Q: The target is the bacterial enamine deaminase RidA, of the YjgF/YER057c/UK114 family.

Target sequence: MTFRAVNPPGNNIPGISQAAIIESGKLLLLSGHVPFRADGSIAGPELEIQLEQVFSNLDETLKASGSSFRHVARLTIYVRDFQPGLLPTIRSVRDRFIDTAHPPASSLIGVATLFHPEVLVEIDAIATIPA

Starting binder: SEEALKRRGREIALEVARREEGEGVDVRIEKVELRESHRGNIYVRVAIHVRRPEGDVRLFIYVRPDGDSYKAYVVRRRLN

Here is the predicted structure of the unmutated complex.
């Protein structure tokens, strides 16, 4: 593992770690990704579809960098007009991409708007590139 | 019914996958499930594995009723 998940006793939240120690490899910083399809259009109007597209776009950037979701040490998820009722949707899509046995450090942040009125979610990440 | 919607969603997802990736590609449904959007719309999410010589992909196809027809949204993920 290029990073080690750290959770103090009693602080286990499914899908996130309290900390991630970078142990090996090169540091990879990913820009905020948005739900653009390859043709430049914005993925469907629903949050779940946009989440799937953003995570797929992150996966492409990871692969292009010689990395993968296994090496993602931190995620920051920005959700427009966040309400707690959106958590199951966000967790469901996220957990299909991350390594749930060694999850990244994570923040989930509600914002009033993102750069485009149709964009509901933006995600950036910190990862490693294994040797 | 839920069964009918899942069955129809599965059929549409296979048609879409063949249109997106080619009529002769090797496709396999991995999962079919009903989902509720944050707006309360019900749709079928279908995960399809597509085997290709140039590298496998997974398609996530979201199918929902739209009047007398259906609307599909496709998200494509390269597997390697």
């Amino acid at each position: 593992m290029t990073f080690r998940a750290v959770n103090p006793p009693g602080n286990n939240i499914p899908g996130i770690s309290q900390a991630a120690i970078i142990e090996s490899g090169k540091l990879l910083l990913l820009s905020g990704h948005v739900p653009f399809r390859a043709d430049g259009s914005i993925a469907g109007p629903e949050l779940e579809i946009q989440l799937e597209q953003v995570f797929s776009n992150l996966d492409e950037t990871l692969k292009a960098s010689g990395s993968s979701f296994r090496h993602v040490a931190r995620l920051t998820i920005y959700v427009r007009d966040f309400q707690p009722g959106l958590l199951p949707t966000i967790r469901s899509v996220r957990d299909r991409f991350i390594d749930t046995a060694h999850p990244p450090a994570s923040s989930l942040i509600g914002v009033a708007t993102l750069f485009h009125p149709e964009v509901l979610v933006e995600i950036d990440a910190i990862a490693t590139i294994p040797a | 019914s839920e069964e009918a919607l899942k069955r129809r969603g599965r059929e549409i997802a296979l048609e879409v996958a063949r249109r997106e990736e080619g009529e002769g590609v090797d496709v396999r449904i991995e999962k079919v499930e009903l989902r509720e959007s944050h707006r309360g719309n019900i749709y079928v999410r279908v995960a399809i594995h597509v085997r290709r010589p140039e590298g496998d992909v997974r398609l996530f196809i979201y199918v929902r009723p739209d009047g007398d027809s259906y609307k599909a949204y496709v998200v494509r993920r390269r597997l390697n």

A: All structures and changes in binding here are computed, not measured.

Q: The first step is Y62→W, on the binder's third strand. What happens?

A: The variant is predicted to bind far worse. The tyrosine lies against target E48 and I49 and hydrogen bonds to E52. Tryptophan offers a larger ring without the hydroxyl, but the complex has no reliable model, so the cause is unclear. The starting design remains the incumbent, the best so far.

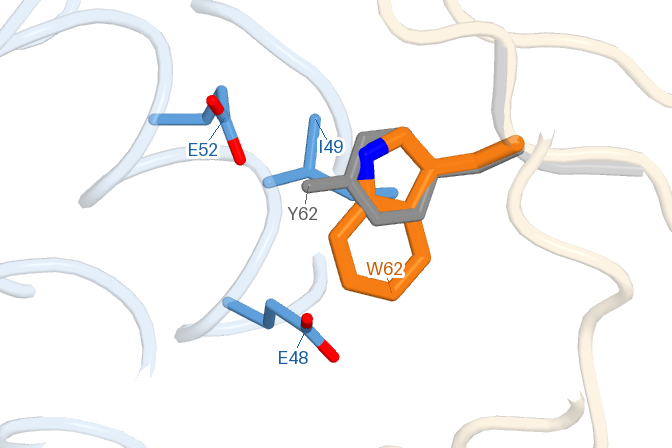
Y62→W overlaid on the earlier pose by target E48, I49 and E52, with the old side chain gray, the new one orange and target residues blue. These views use one predicted model apiece and draw its polar contacts as dashes; some don't hold up in repeat predictions, and the text doesn't count them.

Q: What about Y62→Q with N80→Y?

A: Predicted binding is again far worse, with no dependable pose. Glutamine can hydrogen bond but has no ring to cover target I49, which may matter. The binder's terminal N80 only grazes target K63, though its share of the loss is unknown.

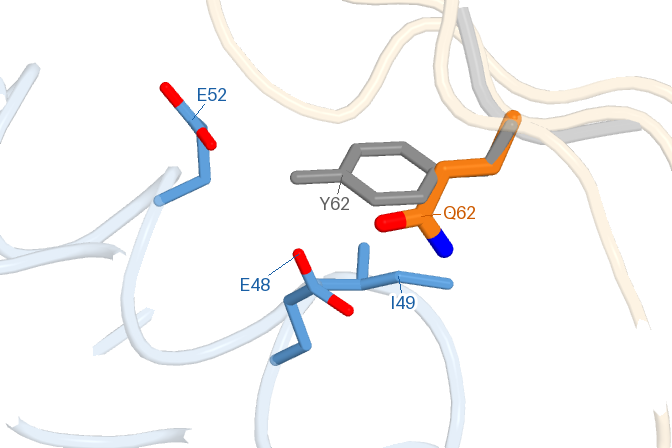
Y62→Q overlaid on the earlier pose near target E48, I49 and E52.

Q: And F60→N with V75→T, on the third and fourth strands?

A: This pair is predicted to bind about the same, so the incumbent stays. Asparagine keeps the phenylalanine's packing on target E52 and adds a hydrogen bond, while threonine, shaped like valine, still rests on E52 and Q53. Binder Y43 gains packing on E48, but binder R45 loses its salt bridge to E52, so gains and losses may cancel.

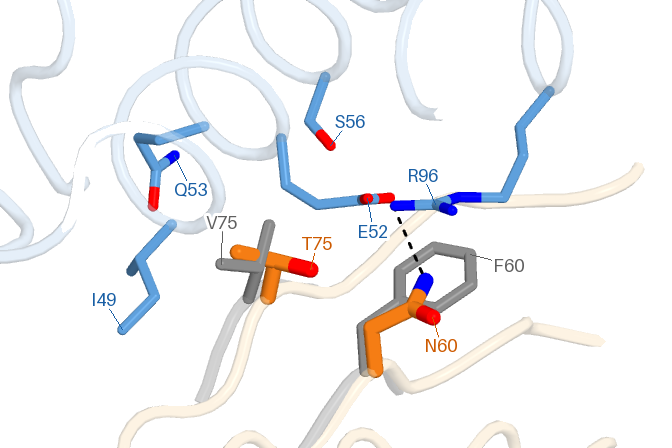
V75→T and F60→N with target I49, E52, Q53, S56 and R96.

Q: How do H38→A, R45→Y and F60→R fare together?

A: They are predicted to bind far worse, and the binder's placement becomes uncertain. In the incumbent, loop residue H38 touches target L86, R45 pairs with target E52, and F60 lies against that same glutamate. With all of these altered, no single mutation can be blamed.

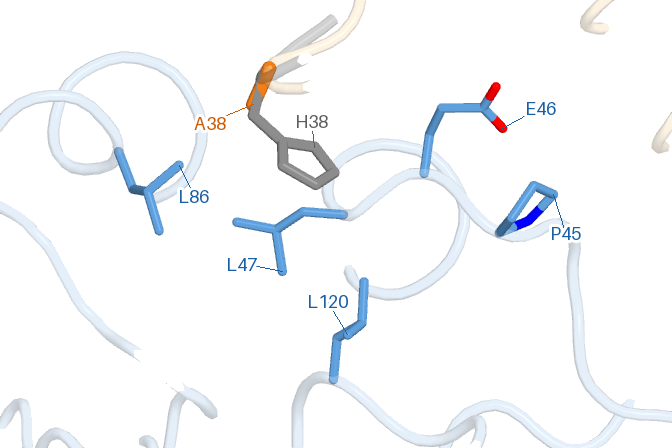
H38→A near target P45, E46, L47, L86 and L120.

Q: What does L79→E do, in the binder's tail?

A: It is predicted to make binding far worse, leaving no trustworthy pose. The leucine only brushes target K63, so its contacts don't explain the loss. Possibly an added acid is unwelcome near a target surface already rich in acids.

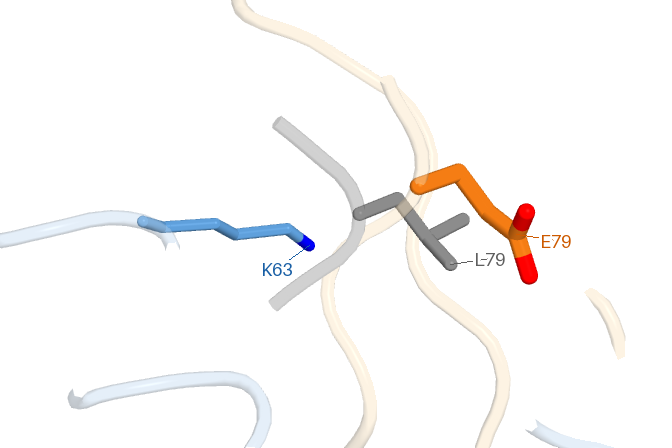
L79→E beside target K63.

Q: Next is Y43→R, on the second strand, with R77→Q, on the fourth.

A: The pair is predicted to bind worse. R43 replaces the tyrosine's hydrogen bond to target E48 with salt bridges to E46 and E48. Q77 trades a salt bridge to target D59 for a hydrogen bond, and packs on S56 instead of F97. Binder N41 also loses its bond to E46, and binder R78 its bridge to E60. New charge pairs apparently don't make up for these losses.

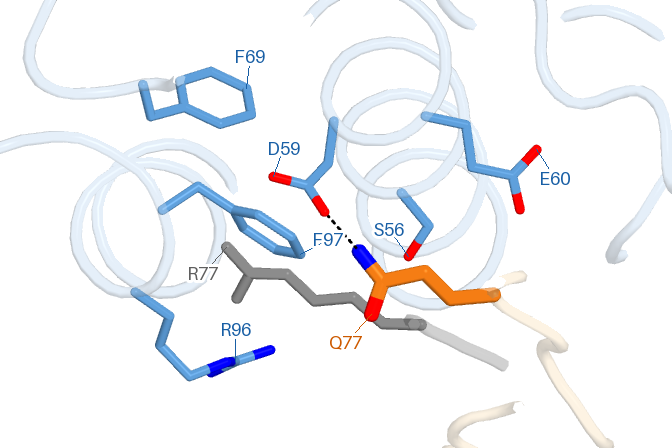
R77→Q among target S56, D59, E60, F69, R96 and F97.

Q: What about R45→M alone, on the second strand?

A: Predicted binding is essentially unchanged, and the mutation is not kept. The arginine bridges to target E52 but also sits near the positive target R96. Methionine just skims R96, so removing an attraction and a repulsion together may come out even.

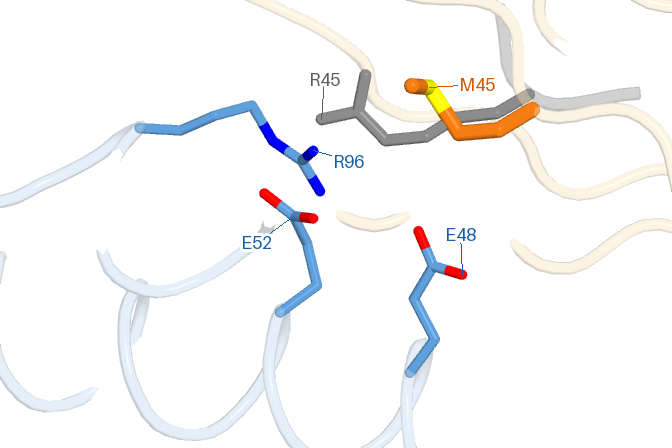
R45→M with target E48, E52 and R96.

Q: And N41→L, Y73→L and L79→F?

A: That combination is predicted to bind far worse and yields no settled pose. Leucine cannot make N41's hydrogen bond to target E46, and it lacks the flat ring that Y73 lays over target G44, P45 and I49. Either could matter, as could the change at L79, which is scarcely in contact.

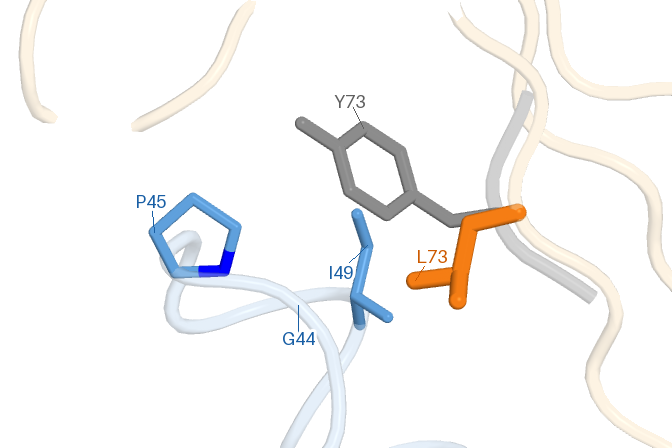
Y73→L overlaid on the earlier pose by target G44, P45 and I49.

Q: What comes of R58→I with F60→R, both on the third strand?

A: This design is predicted to bind better and becomes the incumbent. R60 keeps the packing on target E52, adds a salt bridge to it, and lies along target R96 despite their like charges. Binder R45 switches its bridge from E52 to E48. Position 58 has no lasting target contact before or after, so R60 is the more visible explanation, though the mutations aren't tested apart.

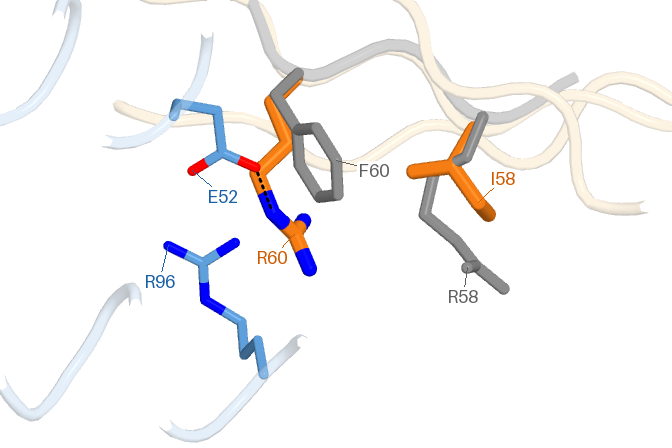
F60→R and R58→I with target E52 and R96.

Q: From there, what about R39→F, R60→I and R64→L?

A: Binding is predicted to be far worse, with no credible pose. The binder gives up R60's salt bridge to target E52, R64's bridge to E46, and R39's light touch on P45 and E46. Hydrophobic replacements plausibly suit this acidic patch poorly.

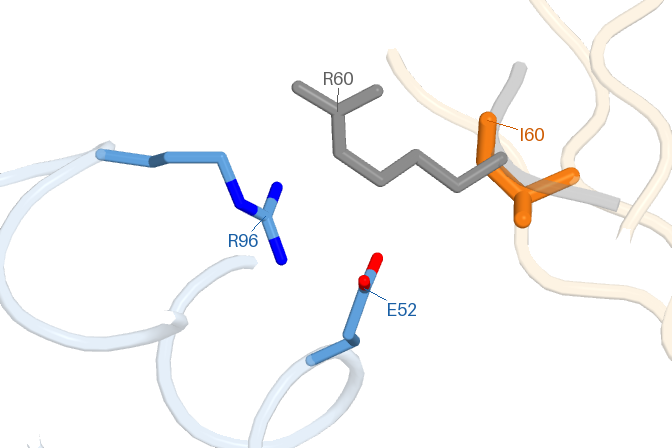
R60→I next to target E52 and R96.

Q: How about S37→E, V75→L and R78→Q?

A: These too are predicted to bind far worse, and the pose is unresolved. S37, on the first strand, hydrogen bonds to target E46, so glutamate there could set acid against acid. Leucine adds bulk where V75 meets target E52 and Q53, and glutamine cannot keep R78's salt bridge to E60. Any of them might contribute.

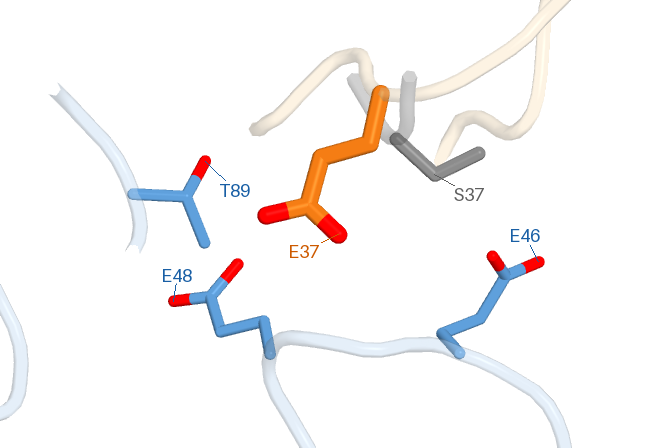
S37→E overlaid on the earlier pose near target E46, E48 and T89.

Q: And R35→K, Y62→L and Y73→M?

A: The variant is predicted to bind far worse and cannot be placed reliably. Lysine retains the charge that R35 offers target E48. The other mutations remove the rings flanking target I49, along with Y62's hydrogen bond to E52, which seems the likelier cause.

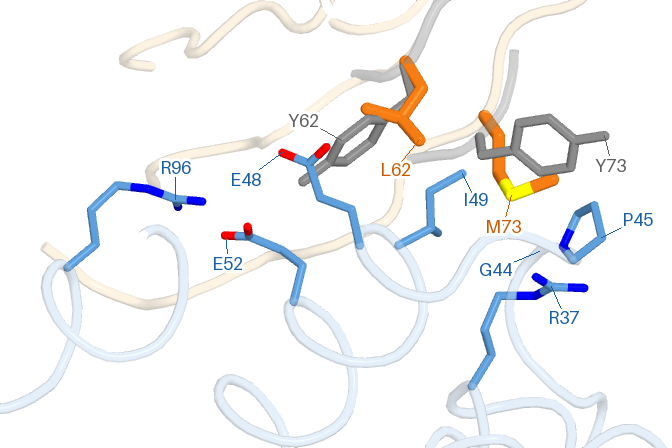
Y62→L and Y73→M overlaid on the earlier pose among target R37, G44, P45, E48, I49, E52 and R96.

Q: What happens with N41→H and R77→Q?

A: Far worse binding is predicted, again without a firm pose. N41 hydrogen bonds to target E46, and the bulkier histidine may not reproduce that geometry. Glutamine removes the charge R77 pairs with target D59, beside F97. Their separate effects are unknown.

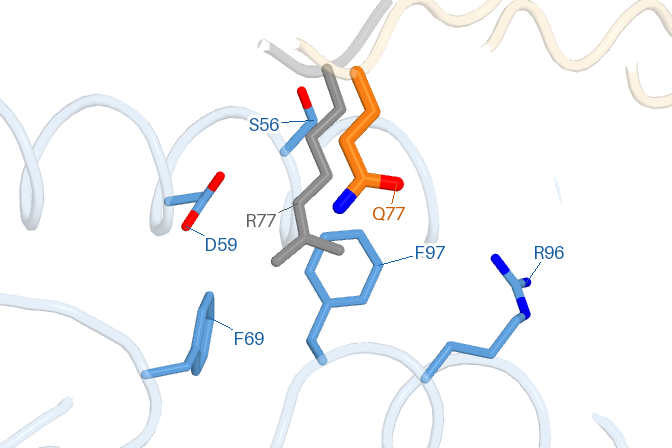
R77→Q near target S56, D59, F69, R96 and F97.

Q: What does Y62→W do on the current incumbent?

A: Here it is predicted to bind far better, and it becomes the new incumbent. Tryptophan keeps the packing on target E48, I49 and E52, while the hydrogen bond moves from E52 to E48. Binder Y43 shifts from E48 to bond and pack with E46, and binder H38 reaches target G85.

This same mutation is strongly unfavorable in the starting design, which differs only at positions 58 and 60. Those neighbors may let the larger ring settle, although the contacts don't show how.

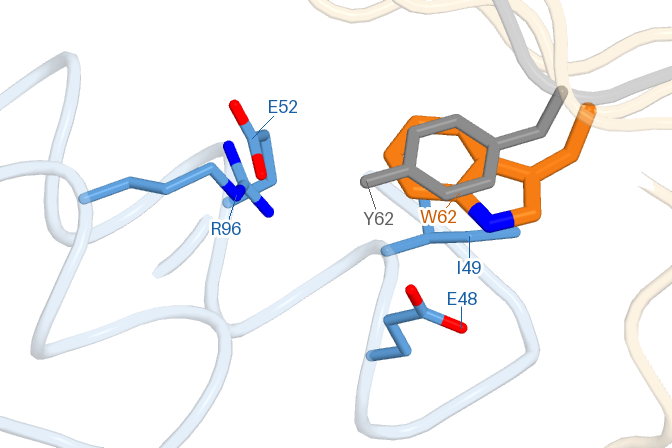
Y62→W with target E48, I49, E52 and R96.

Q: Then H38→N with W62→F?

A: The pair is predicted to bind far worse. Phenylalanine still packs on target E48, I49 and E52 but cannot donate a hydrogen bond, and binder Y43 returns from E46 to E48. N38 keeps target L86, loses G85 and bonds to T89. The smaller, nonpolar ring is a reasonable suspect, though it isn't isolated.

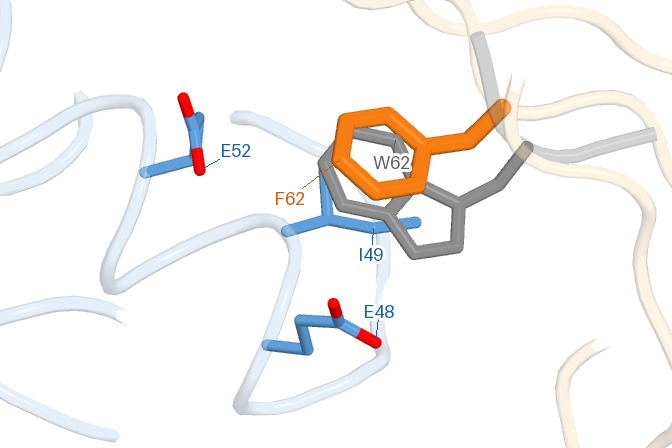
W62→F against target E48, I49 and E52.

Q: How do R35→Y, H38→R and N80→R compare?

A: They are predicted to bind worse than the incumbent. Y35 packs and hydrogen bonds on target E48 in place of a salt bridge, and binder R45 loses its bridge there too. R38 keeps target G85 and L86, adding a bond to G85's backbone and another from its own backbone to E48. Binder W62 gains a bond to E52, while position 80 still only grazes K63. Lost charge pairing at E48 may outweigh the added bonds.

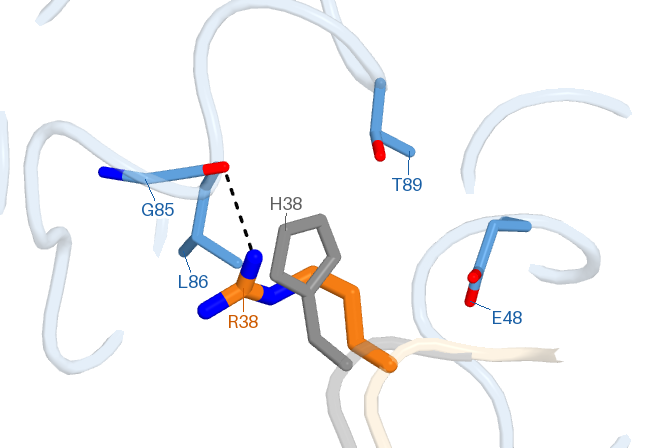
H38→R with target E48, G85, L86 and T89.

Q: What about H38→D, A47→V and R77→Q?

A: This set is predicted to bind better and is carried forward. D38 gives up target G85, keeps L86 and hydrogen bonds to T89. Q77 exchanges the salt bridge to target D59 for a hydrogen bond while staying on F97. V47, on the second strand, has no steady contact, like the alanine before it.

Elsewhere, binder Y43 gains packing on I49, W62 bonds to E52, and R45 moves its bridge from E48 to E52, as R60 loses its own bridge and its packing on R96. The gain may lie in this rearrangement, and no one mutation earns the credit.

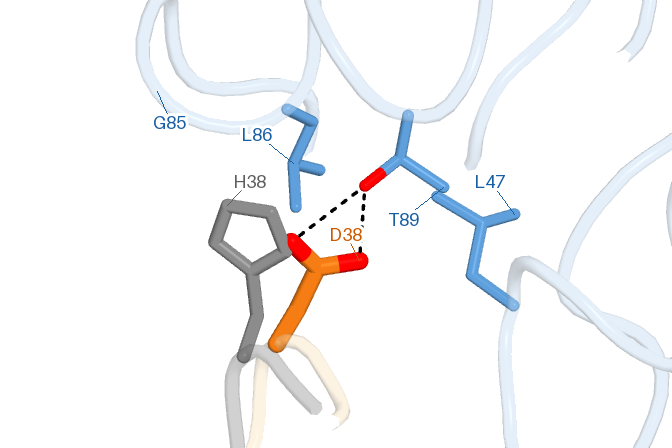
H38→D with target L47, G85, L86 and T89.

Q: And R39→E with V74→A?

A: Predicted binding gets worse. In the incumbent, loop residue R39 packs on target P45, bonds to its backbone and bridges to E46. Glutamate finds the backbone of target L47 but puts a negative charge against E46, a likely penalty. Binder S37 loses packing on E46, Y43 leaves I49, and R45 swings back to E48. Position 74 only skims target R37 and Q53 either way.

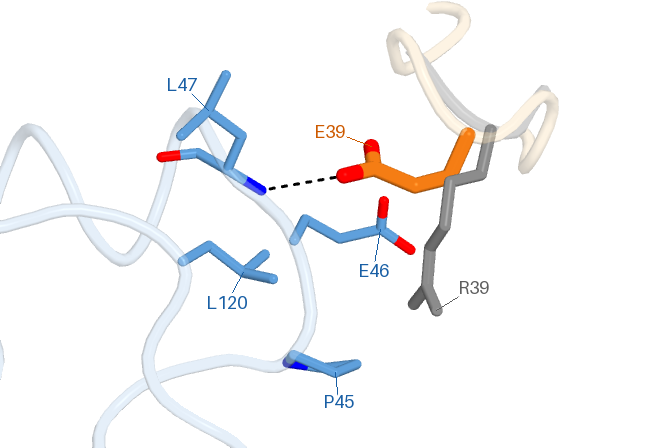
R39→E near target P45, E46, L47 and L120.

Q: What about D38→A with R45→E?

A: The variant is predicted to bind far worse, so the incumbent stands. Alanine loses target L86 and T89, making only a backbone bond to E48. E45 turns a salt bridge with target E52 into a repulsion. Binder R60 regains its bridge to E52, but R35's bridge to E48, Y43's packing on I49 and W62's bond to E52 all disappear. Since neutral methionine is tolerated at 45 in the starting design, the acid may cost more than the missing arginine does.

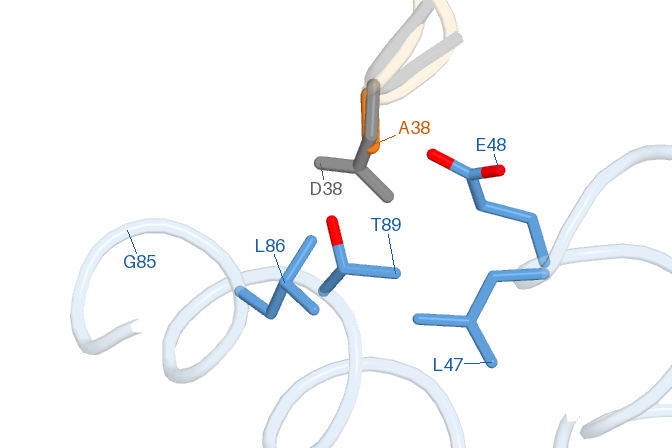
D38→A with target L47, E48, G85, L86 and T89.

Q: Which design is best overall?

A: It is the incumbent carrying H38→D, A47→V, R58→I, F60→R, Y62→W and R77→Q. It is predicted to bind far better than the start, with a confidently modelled interface.

Final binder: SEEALKRRGREIALEVARREEGEGVDVRIEKVELRESDRGNIYVRVVIHVRRPEGDVILRIWVRPDGDSYKAYVVRQRLN

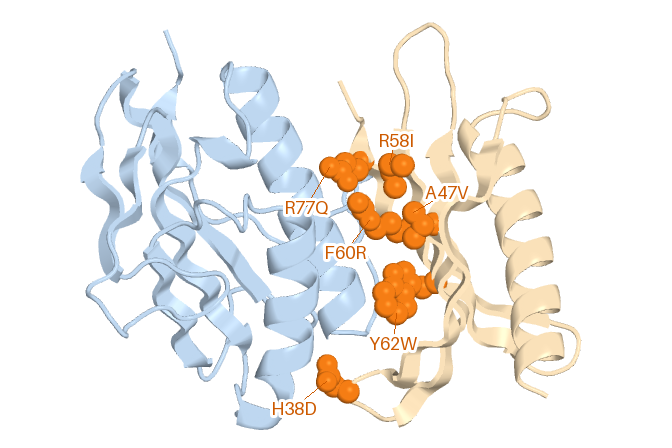
The final complex, with the target pale blue, the binder pale orange and side chains that differ from the start as orange spheres.

Q: What does this target want from a binder?

A: The predictions favor aromatic rings around target I49, surrounded by partners for the acids E46, E48 and E52. At binder position 62 they favor a ring that can donate a hydrogen bond, with tryptophan preferred once I58 and R60 are present. Y73 covers target G44, P45 and I49, and Y43 links E46 and I49.

Around that core, the favored binder has R35 facing target E48, R39 facing E46, R45 and R60 beside E52, and R78 facing E60. Small polar S37 and N41 bond to E46, and compact V75 sits on E52 and Q53. Charge is not required everywhere: position 45 tolerates methionine, and Q77 serves target D59 and F97 in the final context. D38 fits by target L86 and T89.

The predictions disfavor designs with acids at binder 37, 39, 45 or 79, without the rings at 62 or 73, or with several arginines turned hydrophobic. Most of that evidence comes from combined mutations, and position 62 shows that the same side chain can fare very differently when its neighbors change.